# Minibinder interface with a TusA family sulfurtransferase

The target was the sulfurtransferase TusA family protein from Candidatus Heimdallarchaeota archaeon.

Target sequence: MSNESSEVIGIVIDMTDKECPAVLFELKVSMAKIKVGEILKLITNRPKSQKNIPKWCLNNNHELFLMDSSNGKYIFYIKRKH

Starting binder: SEEEVEEAVEEYIARLISQAPADITAGGLLRIIAREVRRLERAGELRHAREMLRHAREFRAMARAR

This is the structural model for those sequences.
């Protein structure tokens, strides 16, 4: 059983120390650069991201399938759905 | 309150970004933000205008990086 193909990361964006609006801007433009079904990995250190990124994903119909918080970082794995 | 102003400004900019075309640039977003700042100043909403300008500086830096 192989599961490697379902977790292709198309882009990684490191938004450490960026304010929420700038994070959302980069998320929007970077999502357009990957293929439908690919994963965007977003790194931030802003606590507000824990509310703002899931909200953005719902509003834009993309799938946040994993959120990890450790060592003062928040990492979001977002699948492009359309 | 100051927190309410911050939230309102962030929500407004998030909506601008959501409604923009996929090829929006930081410079294009900055021009829209600058227009809103002028509107807020004319309306006497100086705390909202100041907070909006704080975010504009970040987008200006992004535009200059390219």
């Amino acid at each position: 059983m192989s599961n490697e193909s379902s977790e292709v990361i198309g882009i990684v964006i490191d938004m450490t120390d960026k304010e929420c609006p700038a994070v959302l801007f980069e998320l929007k433009v970077s999502m357009a650069k990957i293929k439908v079904g690919e994963i965007l990995k977003l790194i931030t250190n802003r606590p507000k991201s824990q509310k703002n990124i899931p909200k953005w994903c719902l509003n834009n119909n993309h799938e946040l399938f994993l959120m990890d918080s450790s060592n003062g970082k928040y990492i979001f794995y977002i699948k492009r759905k359309h | 309150s100051e927190e309410e102003v911050e939230e309102a400004v962030e929500e407004y900019i998030a909506r601008l970004i959501s409604q923009a075309p996929a090829d929006i640039t930081a410079g294009g977003l900055l021009r829209i933000i600058a227009r809103e700042v002028r509107r807020l100043e004319r309306a006497g909403e100086l705390r909202h205008a100041r907070e909006m300008l704080r975010h504009a500086r970040e987008f200006r830096a992004m535009a200059r990086a390219r």

All structures were generated by modelling, and the effects on binding were predicted from them rather than measured.

## Helix 1 and its neighbours

The first design carried E6L/E10P. Binder E6 had no stable contact, while E10 lay against target P21 and formed a salt bridge with K48, close to the like-charged E19. The predicted outcome was a loss of affinity. No reliable placement emerged, possibly because proline, which lacks a backbone NH, disturbed helix 1. The starting binder remained the working design.

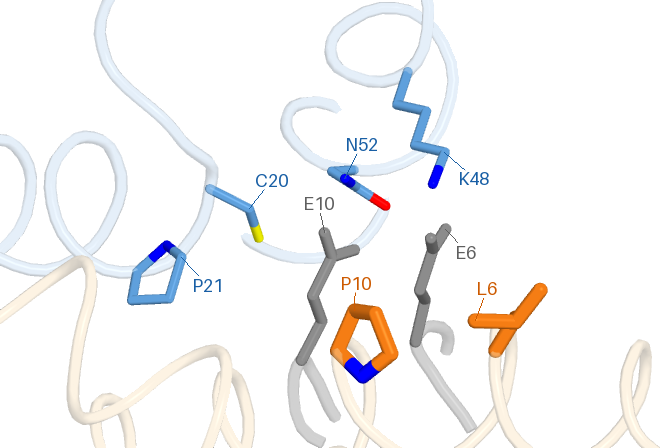
E6L/E10P near target C20, P21, K48 and N52, with old side chains in gray, new ones in orange and target residues in blue. Throughout, dashed lines are the polar contacts of just the one model drawn; the description keeps to bonds found in a majority of the models.

I17P/F59M replaced two binder residues that both touched target P21 and F25, with I17 also reaching target K28 and F59 target A22. Owing to these changes, the modelled complex weakened greatly. The binder could not be placed with confidence. A helical proline was again a plausible cause, though its effect could not be separated from that of the methionine.

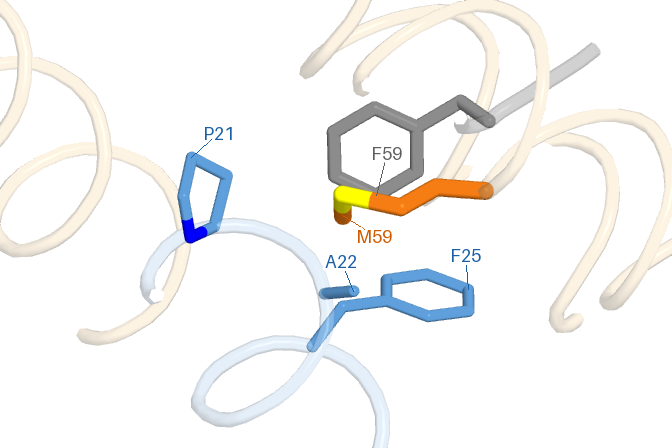
F59M beside target P21, A22 and F25.

I17W/A22Q/H55I altered the same isoleucine, binder A22, which grazed target K28, V29 and A32, and binder H55, which rested on target E19 and P21. Through these changes, predicted affinity fell sharply. The binding geometry became uncertain, perhaps because tryptophan was too bulky for the space that I17 filled.

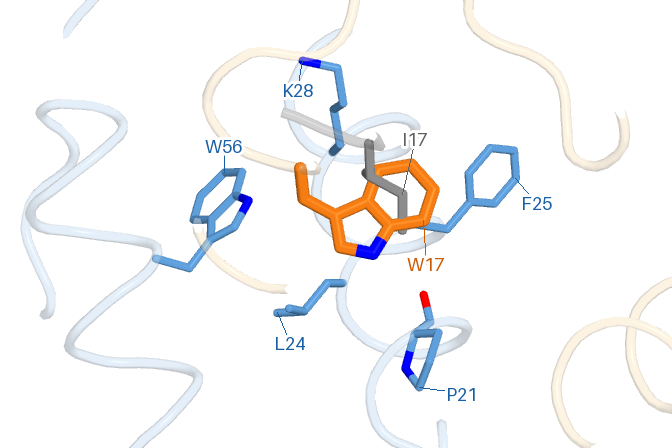
I17W among target P21, L24, F25, K28 and W56.

In S18D/E51I, the old serine made a backbone hydrogen bond to target K28, and the old glutamate had no lasting contact. The prediction was a large gain of affinity. Binder D18 hydrogen-bonded to target N59 and N60, whose amides suit a carboxylate. Binder L30 and I33 also settled onto target F25, and binder I24 onto K28, although the salt bridge from binder R54 to target E19 was lost. The aspartate may have anchored a better seating, but neither change was tested alone. This became the working design.

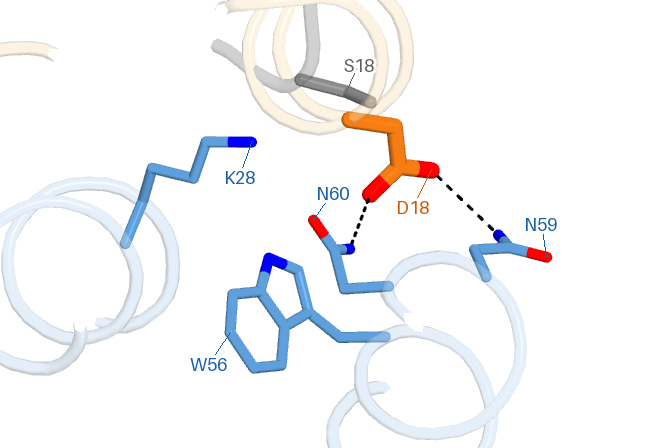
S18D with target K28, W56, N59 and N60.

## The loop beside target K28

A22V/E36D/R66Q came next. Binder A22 brushed target K28, A32 and H82, binder E36 had no steady partner, and R66 formed a salt bridge with target E26 near the like-charged K33. As a result of the changes, the complex was predicted to weaken. V22 made only glancing contact and Q66 no steady one, while the binder's links from D18 to target N59, I24 to K28 and L30 to F25 disappeared. Those losses may explain the decline, but could not be assigned to one change.

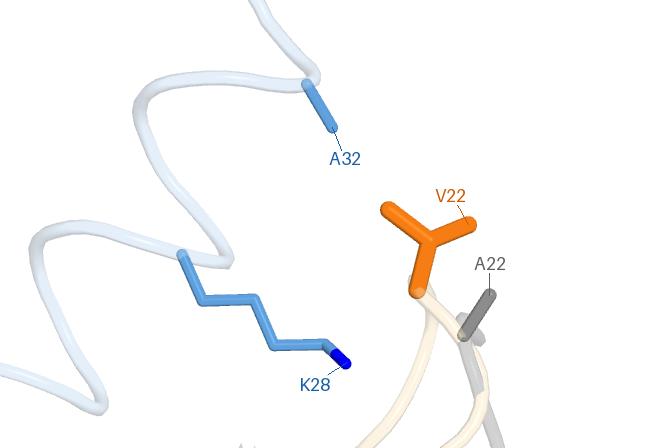
A22V near target K28 and A32, with the old binder laid onto the new pose.

A22G/A26K changed the same lightly engaged alanine along with binder A26, which sat against target F25 and V29. With the binder modified this way, computed affinity dropped steeply. K26 only skimmed target F25, and binder L30 lost that ring too. A long, charged side chain probably fitted poorly where a methyl group had met a nonpolar surface, and glycine may have loosened the loop.

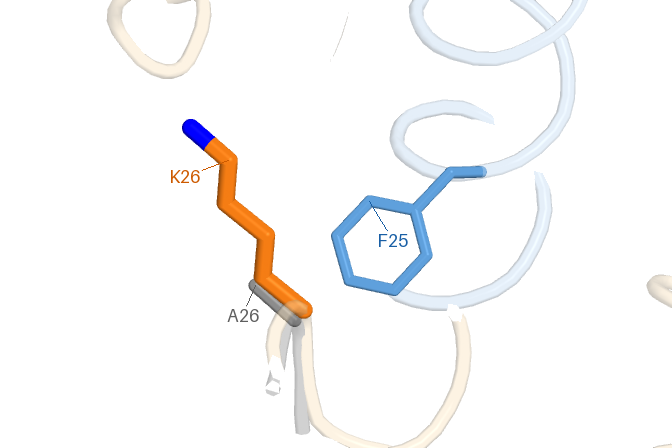
A26K beside target F25, with the old binder superimposed on the new pose.

A22V/D23N paired the valine with a change at binder D23, which just reached target A32. The predicted outcome was a large loss of affinity. V22 remained peripheral and N23 found no stable partner. Binder E7 and E11 gained salt bridges to target K51 and K55, but D18, I24 and L30 lost the same contacts as with A22V/E36D/R66Q. The new charge pairs apparently did not compensate.

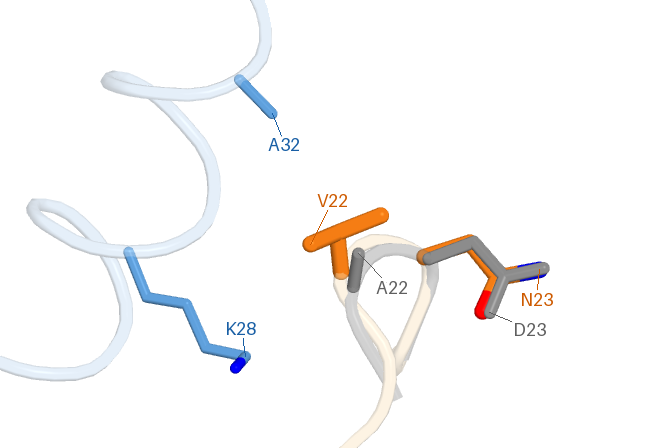
A22V/D23N near target K28 and A32, with the old binder overlaid on the new pose.

I17V/I24M exchanged two binder isoleucines: I17 lay against target L24, F25 and K28, and I24 against K28. Owing to this pair, the modelled complex became much weaker. V17 kept the backbone hydrogen bond to target K28 but no longer reached L24, and M24 merely grazed target F25. Binder L30 and I33 both left that ring, suggesting that side-chain shape mattered here as well as hydrophobicity.

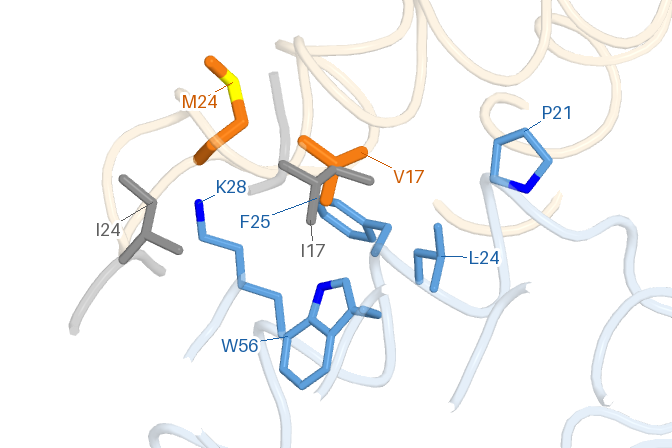
I17V/I24M with target P21, L24, F25, K28 and W56.

A20E/L29K put charges at binder A20, which made a backbone hydrogen bond to target K28, and binder L29, which touched target F25 and K28. Through these changes, expected affinity fell a long way. No dependable pose was available to explain why, though a lysine beside a phenyl ring and another lysine was plausibly unfavourable.

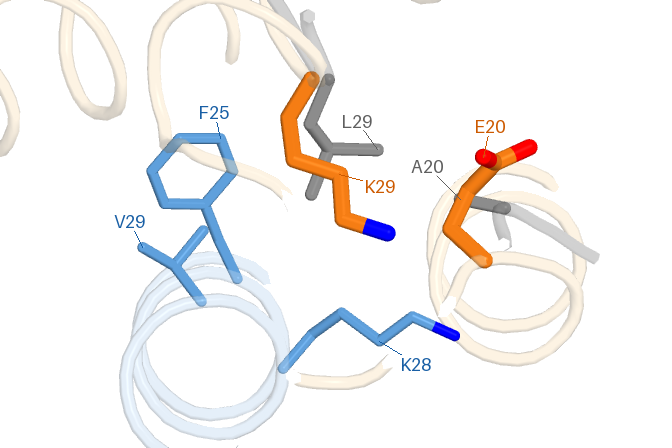
A20E/L29K near target F25, K28 and V29, with the variant laid onto the earlier design's pose.

A20I/A22G replaced both of those binder loop alanines, one bonded to target K28 and the other barely in contact. The prediction was a heavy loss of affinity. I20 preserved the backbone bond, yet binder D18 lost target N59, and L30 and I33 lost target F25. A branched residue and a flexible glycine may have reshaped the loop and unsettled the helices on either side.

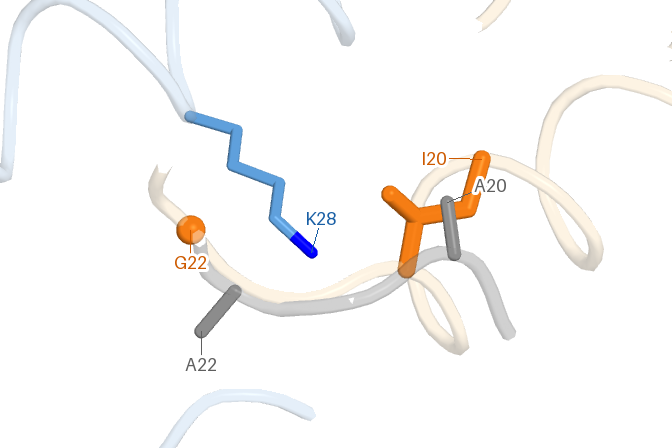
A20I/A22G beside target K28, with the old binder laid onto the new pose.

## Helix 3 and the C-terminus

I33V/F59Y/M62A changed three nonpolar binder residues. I33 touched target F25, F59 touched target P21, A22 and F25, and M62 touched target M15 and A22. Because of these changes, the complex was predicted to weaken. V33 stayed on F25, and Y59 hydrogen-bonded to target E26 but left P21, while A62 only brushed target K18. The added polar bond seemingly did not repay the lost packing.

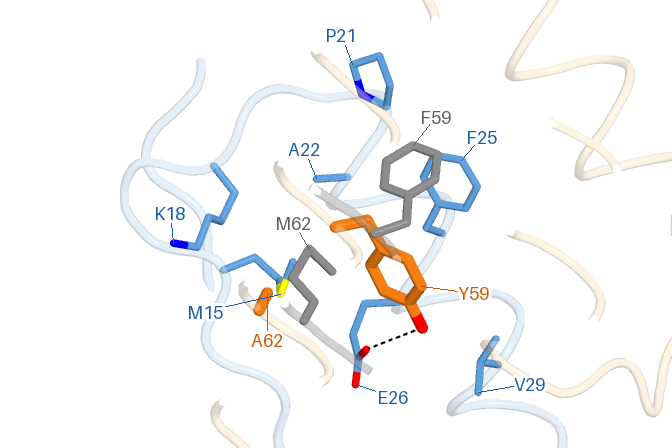
F59Y/M62A with target M15, K18, P21, A22, F25 and E26.

F59L/R66Q removed the same phenyl ring and the binder arginine paired with target E26. With these modifications, computed affinity fell. L59 kept target A22 and F25 but not P21, Q66 scarcely reached E26, and binder I33 came off F25. Thinner coverage of the nonpolar patch was one possible cause.

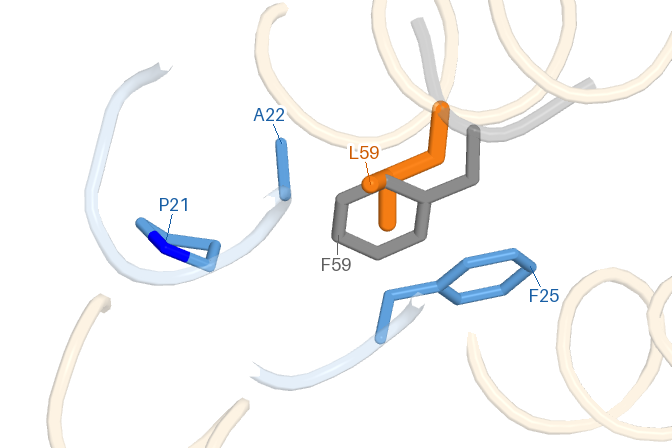
F59L against target P21, A22 and F25.

L29S/M62H introduced polar residues where binder L29 met target F25 and K28 and binder M62 met target M15 and A22. The predicted outcome was a large loss of affinity. H62 hydrogen-bonded to target K18 and E26, and S29 still touched F25, but binder L30 lost F25 and binder E10 lost P21. Serine was probably a poor substitute for leucine against an aromatic ring, though the histidine may also have contributed.

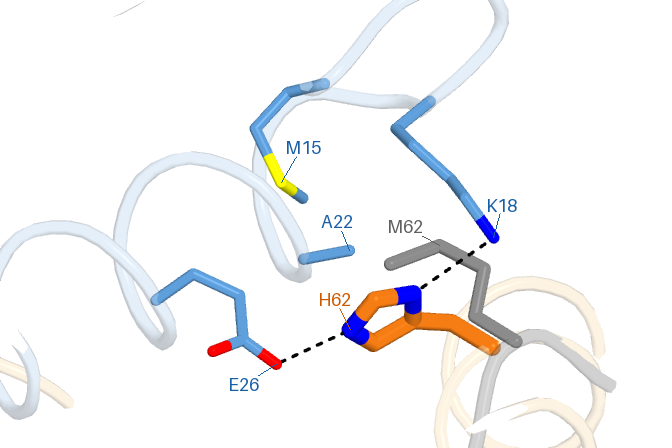
M62H among target M15, K18, A22 and E26, with the old binder superimposed on the new pose.

A22V/A56F/R66Q involved binder A22, lightly touching target K28, A32 and H82, binder A56, with no stable contact, and R66, paired with target E26. Owing to these changes, the modelled complex strengthened, and this became the working design. V22 rested against target H82, F56 had no steady contact, and Q66 grazed E26. The earlier A22V/E36D/R66Q design had fared worse from the same parent, so the difference lay at binder positions 36 and 56. Neither made a steady target contact, leaving an indirect effect, perhaps on packing between the binder's helices, as the likely explanation.

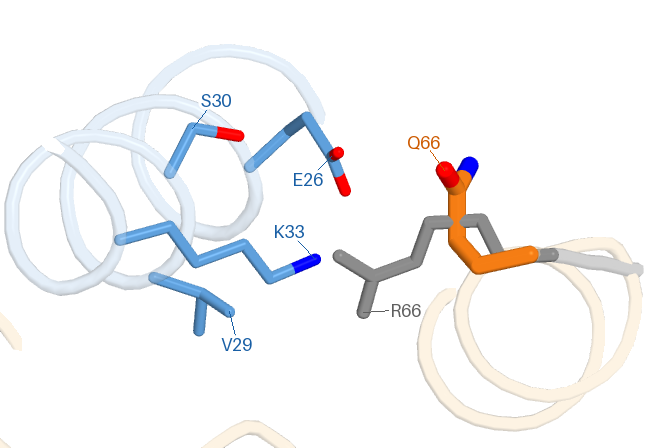
R66Q near target E26, V29, S30 and K33.

## Around target P21 and F25

D23W/H55V/F59V replaced binder D23, now in a salt bridge with target R80, along with H55, on target P21, and F59, on target P21, A22 and F25. Through these changes, predicted affinity fell sharply. V55 still touched P21, but W23 and V59 had no lasting contacts and the binder shifted. Losing the salt bridge and central packing together probably unseated it.

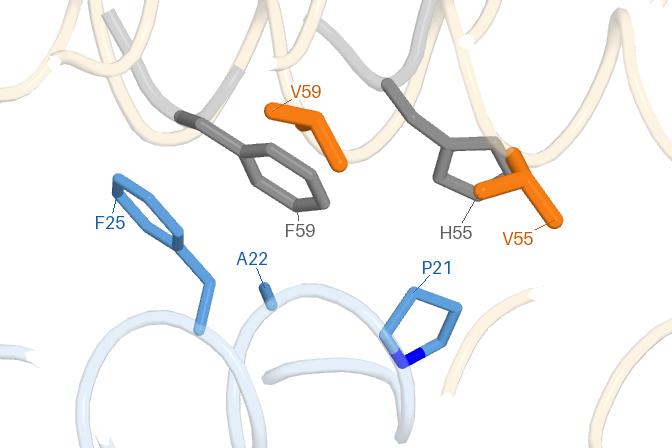
H55V/F59V beside target P21, A22 and F25.

E10K/D23I reversed the charge of binder E10, which lay on target P21, and removed the aspartate paired with target R80. The prediction was a loss of affinity. K10 kept P21 and formed a salt bridge with target E19, whereas I23 only skimmed target A32 and R80, and binder H55 left P21. The new charge pair apparently did not offset these losses.

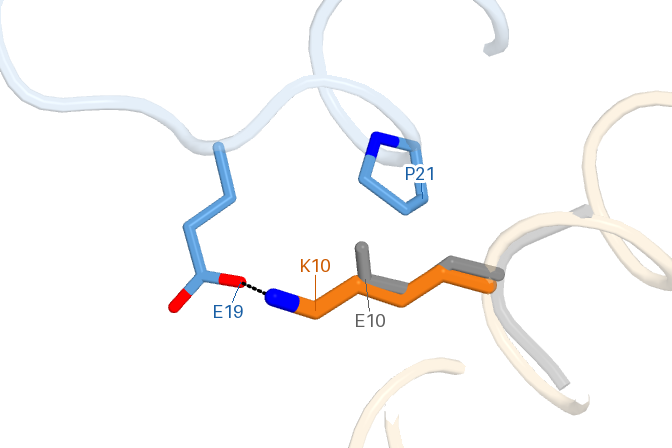
E10K with target E19 and P21.

L29W/H55I changed binder L29, on target F25, and binder H55, on target P21. As a result, the computed complex weakened. Both new residues kept those partners, but binder V22, I24 and A26 lost target H82, K28 and V29, respectively. The bulky indole may have pushed the loop region away, even as helix 1 gained salt bridges to target K48 and K55.

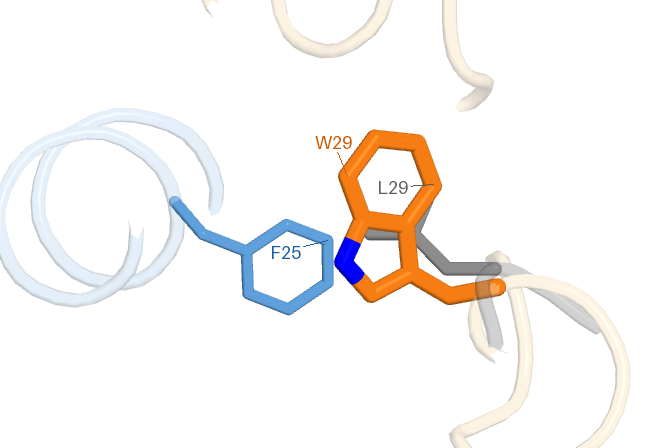
L29W against target F25, with the old binder overlaid on the new pose.

E10K/I33Y/F59N altered binder E10, on target P21, I33, on target F25, and F59, on both of those and target A22. With the binder so modified, predicted affinity held about steady, and the working design was retained. K10 paired with target E19, Y33 and N59 both touched F25, and binder I13 gained P21. The phenylalanine was thus replaceable in this setting, perhaps because the tyrosine and the salt bridge compensated.

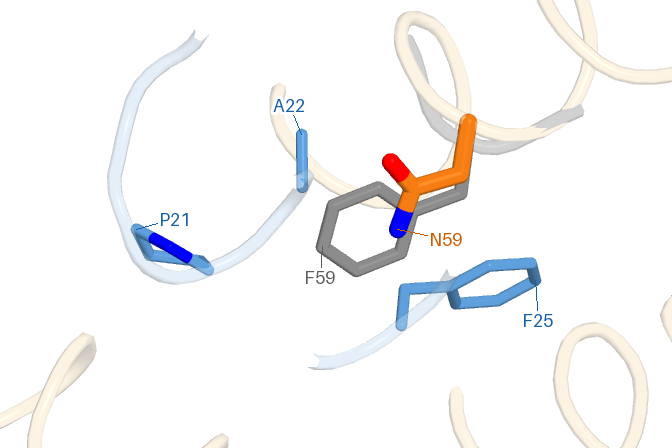
F59N beside target P21, A22 and F25.

V22E/I51R/F59H changed binder V22, on target H82, I51, which had no steady contact, and F59, on target P21, A22 and F25. The predicted outcome was a large loss of affinity. E22 formed a salt bridge with target R80 and a hydrogen bond with H82, H59 touched target M15 and F25 and bonded to E26, and R51 remained unengaged. Binder M52 and F56 took over target P21 from H55, suggesting that helix 3 had settled less favourably despite the extra polar bonds.

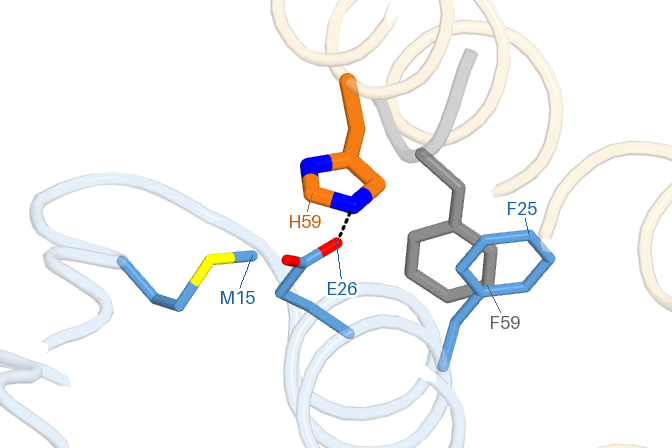
F59H with target M15, F25 and E26, with the old binder laid onto the new pose.

## The whole interface

The best design overall carried S18D/A22V/E51I/A56F/R66Q. It was predicted to bind far better than the starting binder, and its interface was modelled with confidence.

Final binder: SEEEVEEAVEEYIARLIDQAPVDITAGGLLRIIAREVRRLERAGELRHARIMLRHFREFRAMARAQ

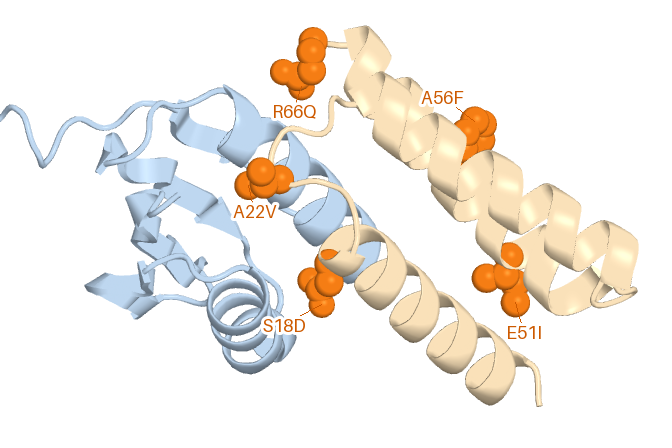
The final complex, with the target in pale blue, the binder in pale orange and side chains that differ from the start as orange spheres.

## What this target wants from a binder

The predictions favoured close nonpolar packing around target F25, supplied by binder I17, L29, L30, I33 and F59. Isoleucine at 17 also reached target L24 and K28, a small alanine at 26 fitted against target V29, and methionine at 62 covered target A22. Binder E10, H55 and F59 enclosed target P21. No design that replaced F59 improved, although one with asparagine there broke even alongside E10K/I33Y.

At the edges, the favoured arrangement had binder D18 bonded to target N59 and N60, binder D23 paired with target R80, and backbone hydrogen bonds from binder positions 17 and 20 to target K28. The branched loop residues V22 and I24 lay on target H82 and K28. Binder I51 and F56 arrived with the improvements, but made no steady target contact, and their individual value remained unknown.

The predictions disfavoured designs with proline in helix 1, lysine or serine facing target F25 from helix 2, tryptophan at binder positions 17 or 29, glycine at 22, or a replacement for D23, though each was tested alongside other changes. Extra salt bridges and hydrogen bonds generally did not rescue a design that had loosened its packing around target F25 and K28.